The starting design is an 82-residue minibinder that rests its third and fourth helices against a DUF1877 domain-containing protein from Myxococcales. Every structure and every effect of a mutation described here is computed, not measured.

Starting design: MSLKDYFKDPAKKKEAIEFLERFMEENGLEKDPDKKGLIKMIIHLLEAGRYEDFLNIAKNDKEFLKNEKFKEFVEFLKKVNQ

Target: MSINGNFRRVSADQLRDLLASPEQVNDVVYPPEDEDSDDDTSSNADHLPMEKNWHGLHFLLTGTAWEGASPLNFIAAGGQRVGEEDVGYGPPRAFTPQQVKDISRALEGVDGEGLRRRFNARKMDELEIYPQGWSDNDAEESLESLLEDFDALRSFLREGAEQGQALLVYLN

The predicted pose of the binder on its target:
């Protein structure tokens, strides 16, 4: 139906094991314990769902639809593919703990006003930023949604960097 | 062969884009924002030369794969990409 972006923190040991045995990736991305947690409102602390905003965030961070310089291009590019097994729309891309530290440092340096100035619904539709239709929505609501997800992503990666974690990026 | 090698021929890339545009029109996808967005993204990925991302999305969309023409399109490209 739609393409949802996802960020998942894993330990350095988990990443090593995944790269050695990629067939295990579905168990890491879709862990059974999430299915057993029916009575609590907690999300998986190492999983940040971005839903449809992943491509909009990529554009705000890089100014392009699919390009951009490392490390801010990590949403759409970079990292290492984990095998060939699909976890939705392809295998995850993985970033090492050092790459996560570099990404986090770059995200901490991002100017929020700069992101606001880059938002342009017409331009985003011209560049075919998923899910398109940016011009059909309330621009301030769309921008605030993107900025909330940016703040969540920045905090998510800051914690991951502090804990020496790796990152999986995938679409489902 | 690879999709990169196959799509070095601009005519082949144009044919694939035209197929996707016709698929969108013939199936009324302009009226469904999510499906319209997906087709447009796939076309953009082809234009940008992002063939692995393109194929990963096209071959895994269960709704589009119900359409026999779309399924044949994907199966052909998977064979090319061996």
């Amino acid at each position: 139906m739609s393409i949802n972006g996802n960020f998942r923190r894993v330990s350095a040991d988990q990443l090593r094991d995944l790269l050695a045995s990629p067939e295990q990736v579905n168990d890491v991305v879709y862990p059974p314990e999430d299915e057993d947690s029916d009575d609590d409102t907690s999300s998986n602390a190492d999983h940040l769902p971005m839903e449809k905003n992943w491509h909009g965030l990529h554009f705000l961070l890089t100014g392009t639809a699919w390009e951009g310089a490392s490390p801010l291009n990590f949403i759409a590019a970079g990292g290492q593919r984990v095998g060939e097994e699909d976890v939705g729309y392809g295998p995850p891309r993985a970033f090492t703990p050092q790459q996560v530290k570099d990404i986090s440092r770059a995200l901490e340096g991002v100017d929020g006003e700069g992101l606001r100035r880059r938002f342009n619904a017409r331009k985003m539709d011209e560049l075919e930023i998923y899910p398109q239709g940016w011009s059909d929505n309330d621009a301030e609501e769309s921008l605030e949604s993107l900025l909330e997800d940016f703040d969540a992503l920045r905090s998510f990666l800051r914690e991951g960097a502090e804990q020496g974690q790796a990152l999986l990026v995938y679409l489902n | 062969m690879s999709l990169k090698d196959y799509f070095k021929d601009p005519a082949k890339k144009k044919e694939a884009i035209e197929f996707l545009e016709r698929f969108m029109e013939e199936n009324g996808l302009e009226k469904d924002p999510d499906k319209k967005g997906l087709i447009k993204m796939i076309i953009h990925l082809l234009e940008a030369g992002r063939y692995e991302d393109f194929l990963n999305i096209a071959k895994n969309d269960k709704e589009f794969l119900k359409n026999e023409k779309f399924k044949e399109f994907v199966e052909f490209l998977k064979k090319v990409n061996q």

From helix 3, the binder's Met41 lies among the target's Ile3, Trp54, Trp66 and Tyr130. The binder's His44 and Leu45 also lean on Trp66, as does Arg50 in the following loop. From helix 4, Ile57 meets the target's Ile3 and Tyr89, and Asn60 hydrogen-bonds to the target's Asp86. All mutations are in the binder, and each variant is compared with the baseline, the best design up to that point.

## Tyrosine at 34

Is binding to the target preserved in the p.Asp34Tyr variant? No, it is predicted to fall. Asp34, on helix 3, forms a salt bridge with the target's Lys52. Tyrosine rests against that lysine and the target's Pro131, but has no negative charge to offer, which probably explains the loss. The binder's Arg50 also stops packing against the target's Trp66.

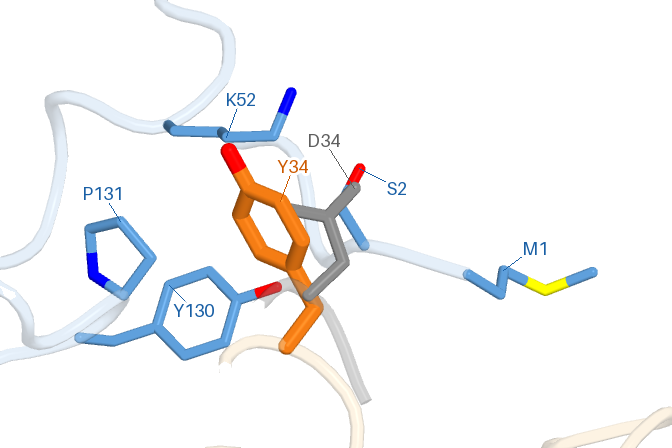
The p.Asp34Tyr site, with the old side chain in gray, the new one in orange, and target residues including Lys52 and Pro131 in blue. Dashes in these pictures mark polar contacts in a single prediction; a bond that most other predictions lack is treated as absent in the text.

## Tyrosine at 38

What is the verdict on p.Leu38Tyr? Detrimental, by prediction. Leu38, a turn further along helix 3, makes a hydrophobic contact with the target's Ile3. A larger ring with a polar tip may fit poorly here, but the variant cannot be placed reliably, so there are no new contacts to confirm that.

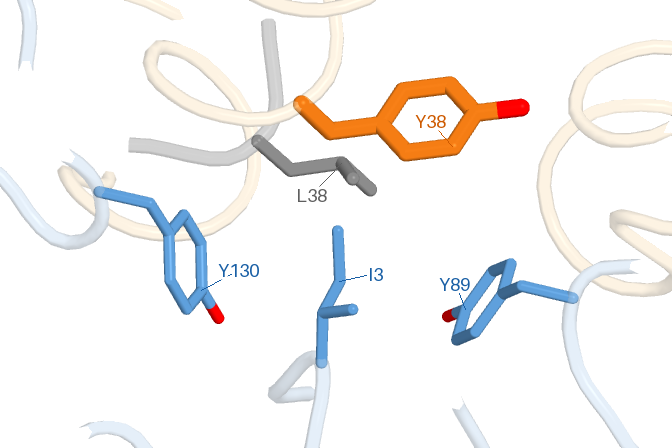
The p.Leu38Tyr mutation beside the target's Ile3, Tyr89 and Tyr130.

## Lysine at 47

Suppose the baseline acquires p.Glu47Lys: which way does predicted binding move? Upward, most likely, and Lys47 is carried forward. Neither side chain at this helix 3 position holds a stable contact with the target, though the binder's His44 gains a hydrogen bond to the target's Glu128. Swapping a negative charge for a positive one may make this stretch of helix a better neighbor for that acidic residue.

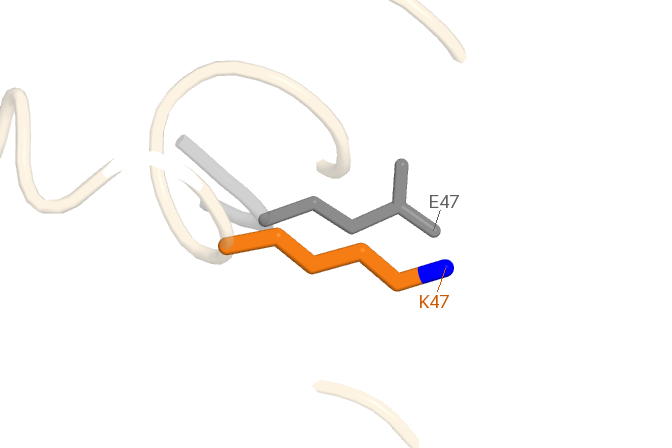
The p.Glu47Lys site, with no target residue near enough to be drawn.

## Histidine at 34

Does p.Asp34His undermine what the baseline does well, or build on it? It undermines it, the prediction says. In this baseline Asp34 only grazes the target's Met1 and Lys52. Histidine makes a hydrogen bond to the Met1 backbone, while the one between the binder's His44 and the target's Glu128 disappears. As with tyrosine, removing the negative charge near Lys52 may be the cost, and Asp34 stays.

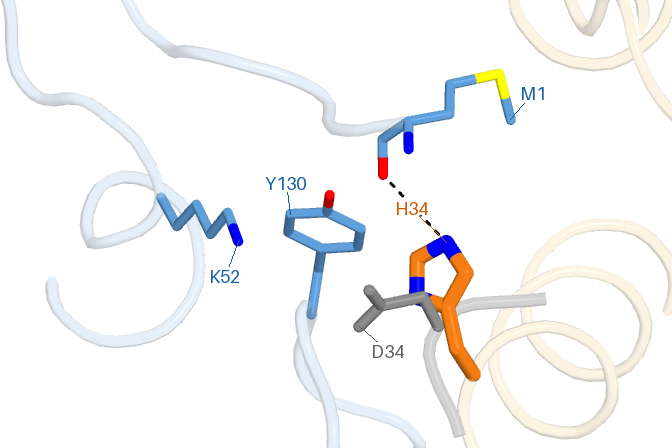
The p.Asp34His mutation with the target's Met1, Lys52 and Tyr130.

## Serine at 44

Will p.His44Ser let the binder engage the target more strongly? Yes, more strongly as modelled, and this variant becomes the baseline. On helix 3, histidine lies against the target's Trp66 and hydrogen-bonds to its Glu128. Serine reverses those roles, bonding to Trp66 and touching Glu128.

The smaller side chain may let the helix settle closer: the binder's Ala48 now reaches Trp66, and Asp34 meets the target's Met1 and regains its salt bridge to Lys52. The gain comes even though helix 4 gives up contacts, including the salt bridge from Lys59 to the target's Asp86.

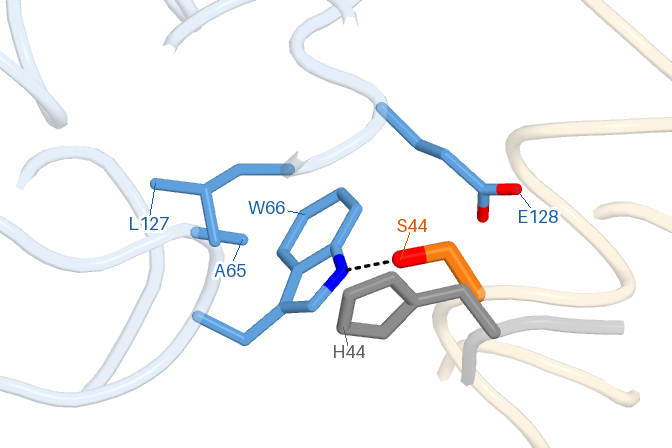
The p.His44Ser mutation among the target's Ala65, Trp66, Leu127 and Glu128.

## Tyrosine at 44

Does binding hold up in the p.Ser44Tyr variant? No, the computed drop is large. Tyrosine spreads across the target's Ala65, Trp66 and Glu128, but serine's hydrogen bond to Trp66 is gone, along with the contacts just gained by the binder's Asp34 and Ala48. New ones, such as a salt bridge from Arg50 to the target's Glu67, do not compensate. The ring plausibly props helix 3 out of its seat.

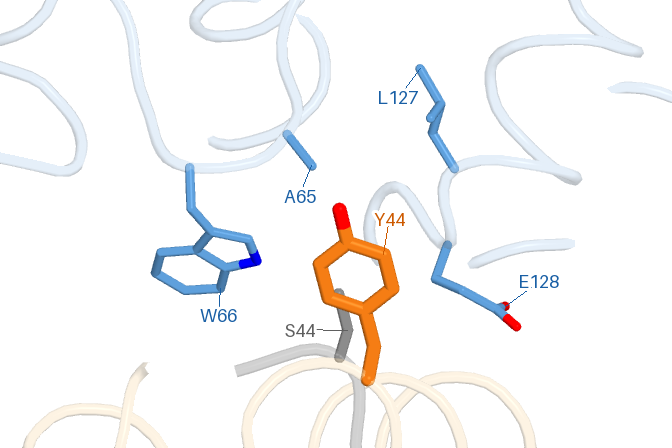
The p.Ser44Tyr mutation next to the target's Ala65, Trp66 and Glu128.

## Valine at 45

And the verdict on p.Leu45Val? It is predicted to be detrimental. Both side chains reach from helix 3 to the target's Trp66, so the contacts alone do not explain the difference. Valine is shorter and branches close to the backbone, so it may cover the ring less fully or suit the helix less well.

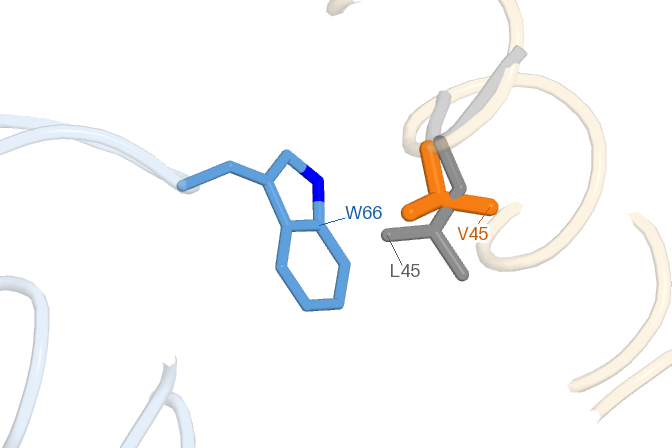
The p.Leu45Val mutation beside the target's Trp66.

## Tyrosine at 60

If the baseline takes on p.Asn60Tyr, where does binding go? Steeply downward, as predicted here. Asn60, on helix 4, hydrogen-bonds to the target's Asp86 and lies against both that residue and Tyr89. Tyrosine keeps those neighbors and adds the target's Gly90, but loses the hydrogen bond. Although the binder's Gly37 and Asp61 gain hydrogen bonds of their own, a compact amide donating to Asp86 appears to be worth more.

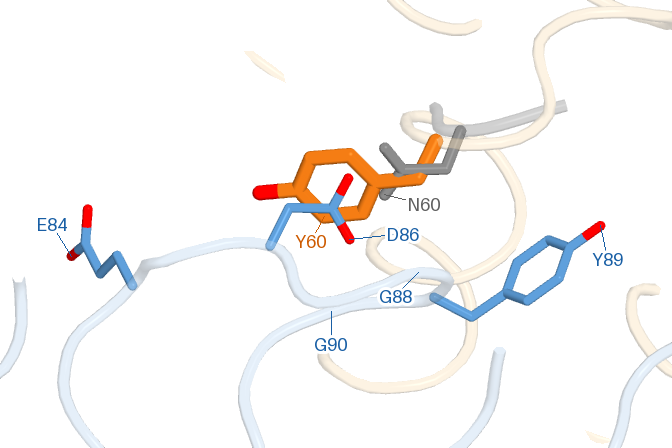
The p.Asn60Tyr mutation with target residues including Asp86, Tyr89 and Gly90.

## Glutamate at 45

Does p.Leu45Glu work with the baseline's strengths or against them? Heavily against them, in the prediction. Leucine covers part of the target's Trp66, whereas glutamate finds no lasting partner, and the binder shifts position. Its Asp34 trades the target's Lys52 for Tyr130, and its Lys36 pairs with the target's Glu128, while Leu38 and Lys40 let go of the target's Ile3 and Gln132. A carboxylate generally prefers water to an aromatic face, which may drive the rearrangement.

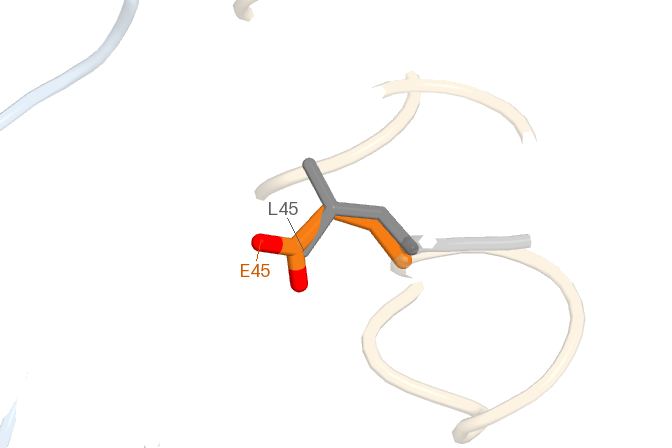
The p.Leu45Glu site, with the old binder laid onto the new pose and no target residue close enough to draw.

## Glutamate at 48

Will p.Ala48Glu give the binder a firmer hold? No, a weaker one is expected. Alanine on helix 3 touches the target's Trp66, and so does glutamate, leaving no change in contacts to account for the result. One possibility is that a small methyl group suits the edge of this nonpolar patch better than a charged side chain.

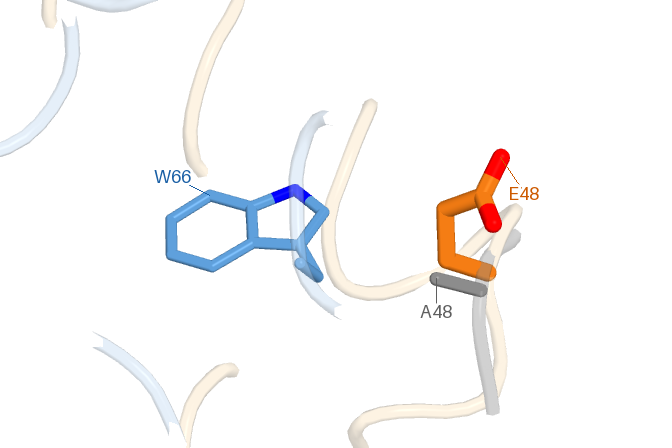
The p.Ala48Glu mutation near the target's Trp66.

## Glutamine at 53

Is binding preserved with p.Asp53Gln? Yes, predicted binding is essentially unchanged, and the baseline keeps Asp53. From helix 4, aspartate only brushes the target's Ala76, and glutamine makes equally faint contact with its Trp66, Ala76 and Leu171. The binder's Ile57 returns to the target's Ile3 without evident benefit. Position 53 seems too peripheral for this swap to matter.

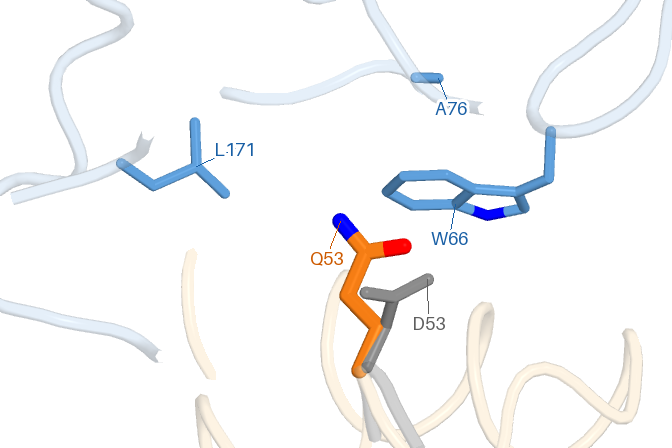
The p.Asp53Gln mutation with the target's Trp66, Ala76 and Leu171.

## Leucine at 41

How should we judge p.Met41Leu? Beneficial, by prediction, and Leu41 joins the baseline. Leucine reaches from helix 3 to the same target residues as methionine: Ile3, Trp54, Trp66 and Tyr130. Elsewhere, the binder's Lys47 forms a salt bridge with the target's Glu128, and Ile57 picks up Ile3 again. Being branched and less flexible, leucine may fill this hydrophobic pocket in a way that seats its neighbors better.

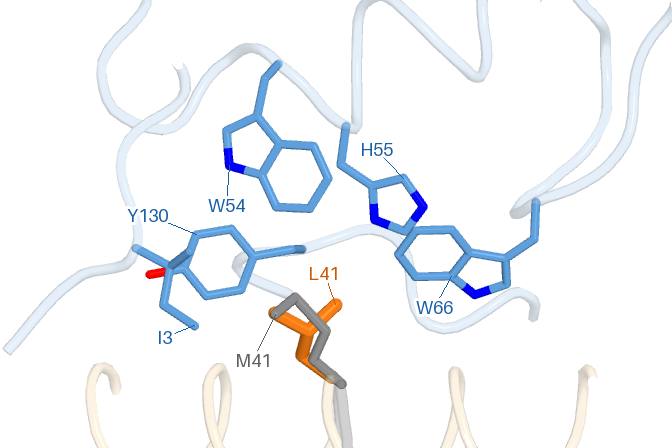
The p.Met41Leu mutation among the target's Ile3, Trp54, His55, Trp66 and Tyr130.

## Lysine at 45

Imagine adding p.Leu45Lys: in which direction does binding move? Sharply downward, the calculation says. Like leucine, lysine lies against the target's Trp66, but the binder's Ser44 and Lys47 lose touch with the target's Glu128, and Ile57 leaves its Ile3. Contacts gained by the binder's Leu38 and Asn60 do not make up for this. With glutamate also faring badly, charge of either sign seems unwelcome at position 45.

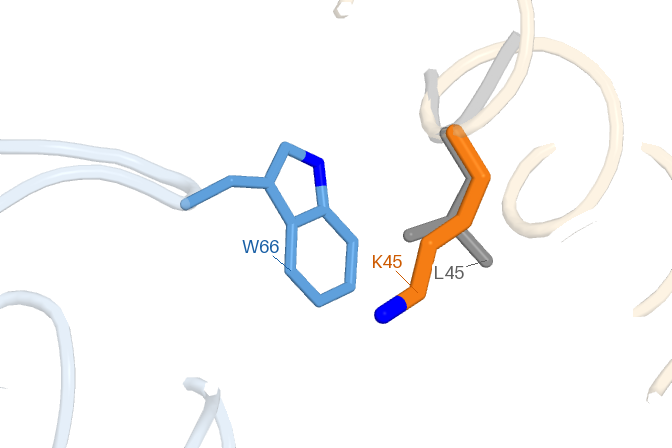
The p.Leu45Lys mutation alongside the target's Trp66.

## Aspartate at 56

Does p.Asn56Asp alter what the baseline does well? No, it is predicted to keep pace, and Asn56 is retained. Either side chain on helix 4 rests on the target's Gly90. Aspartate adds a salt bridge to the target's Arg81 but also comes close to its negatively charged Asp86, so attraction and repulsion may roughly cancel.

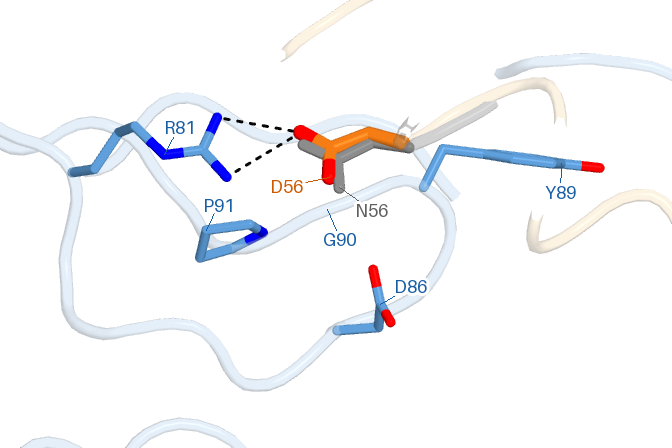
The p.Asn56Asp mutation with target residues including Arg81, Asp86 and Gly90.

## Leucine at 44

Will p.Ser44Leu let the binder grip the target more tightly? No, the modelled grip is far weaker. Leucine touches the target's Trp66 and Glu128 but cannot make serine's hydrogen bond to Trp66, and the binder's Lys47 loses its salt bridge to Glu128. Histidine, tyrosine and leucine all trail serine here, which suggests that both small size and a well-placed hydroxyl count.

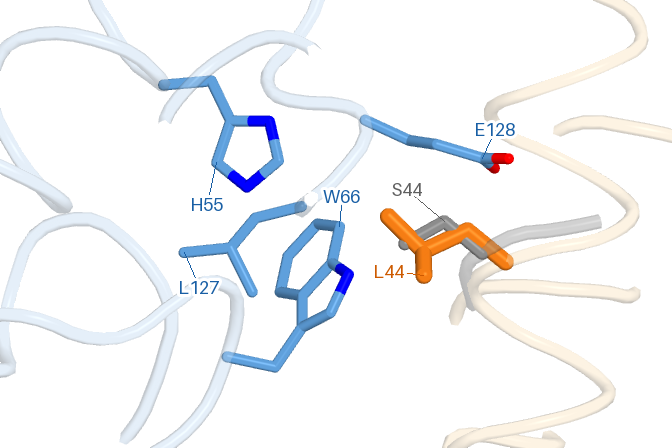
The p.Ser44Leu mutation among the target's His55, Trp66, Leu127 and Glu128.

## The best design and what the target wants

The best design of the series combines p.Met41Leu, p.His44Ser and p.Glu47Lys, all on helix 3. It is predicted to bind far better than the starting design, and its interface is modelled with confidence.

Final design: MSLKDYFKDPAKKKEAIEFLERFMEENGLEKDPDKKGLIKLIISLLKAGRYEDFLNIAKNDKEFLKNEKFKEFVEFLKKVNQ

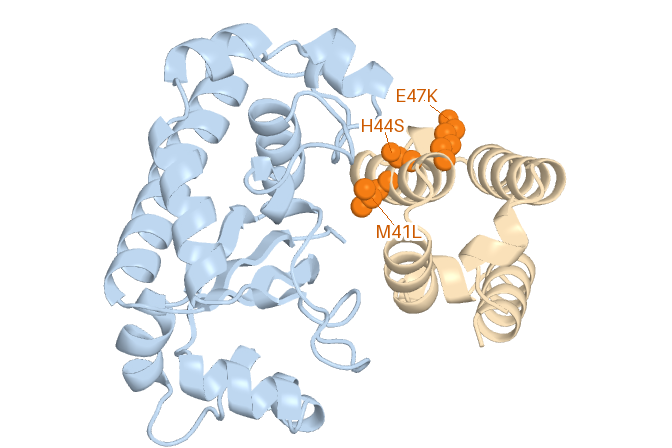
The whole final complex, with the target in pale blue, the binder in pale orange, and the side chains that differ from the start as orange spheres.

So what does this target want from a binder? The predictions favor a helix fitted closely around the target's Trp66. That means leucine at binder position 41 for the pocket formed with Ile3, Trp54 and Tyr130, a small hydrogen-bonding serine at 44, and nonpolar leucine and alanine at 45 and 48. The binder's Leu38 and Ile57 extend the hydrophobic surface over the target's Ile3, while Arg50 bonds to the target's backbone at Trp66 and Ala76, although no variant tests position 50 or 57.

Around that core, the predictions favor matched polar partners: Asp34 for the target's Lys52, Lys47 for its Glu128, and Asn60 for its Asp86. Binder positions 53 and 56 each tolerate the one mutation tried. The predictions disfavor tyrosine at 38 or 60, bulk at 44, charge or a shorter branched side chain at 45, glutamate at 48, and an aromatic ring in place of the acid at 34. On this surface, a larger side chain that touches more of the target is often predicted to do worse than a small one with the appropriate partner.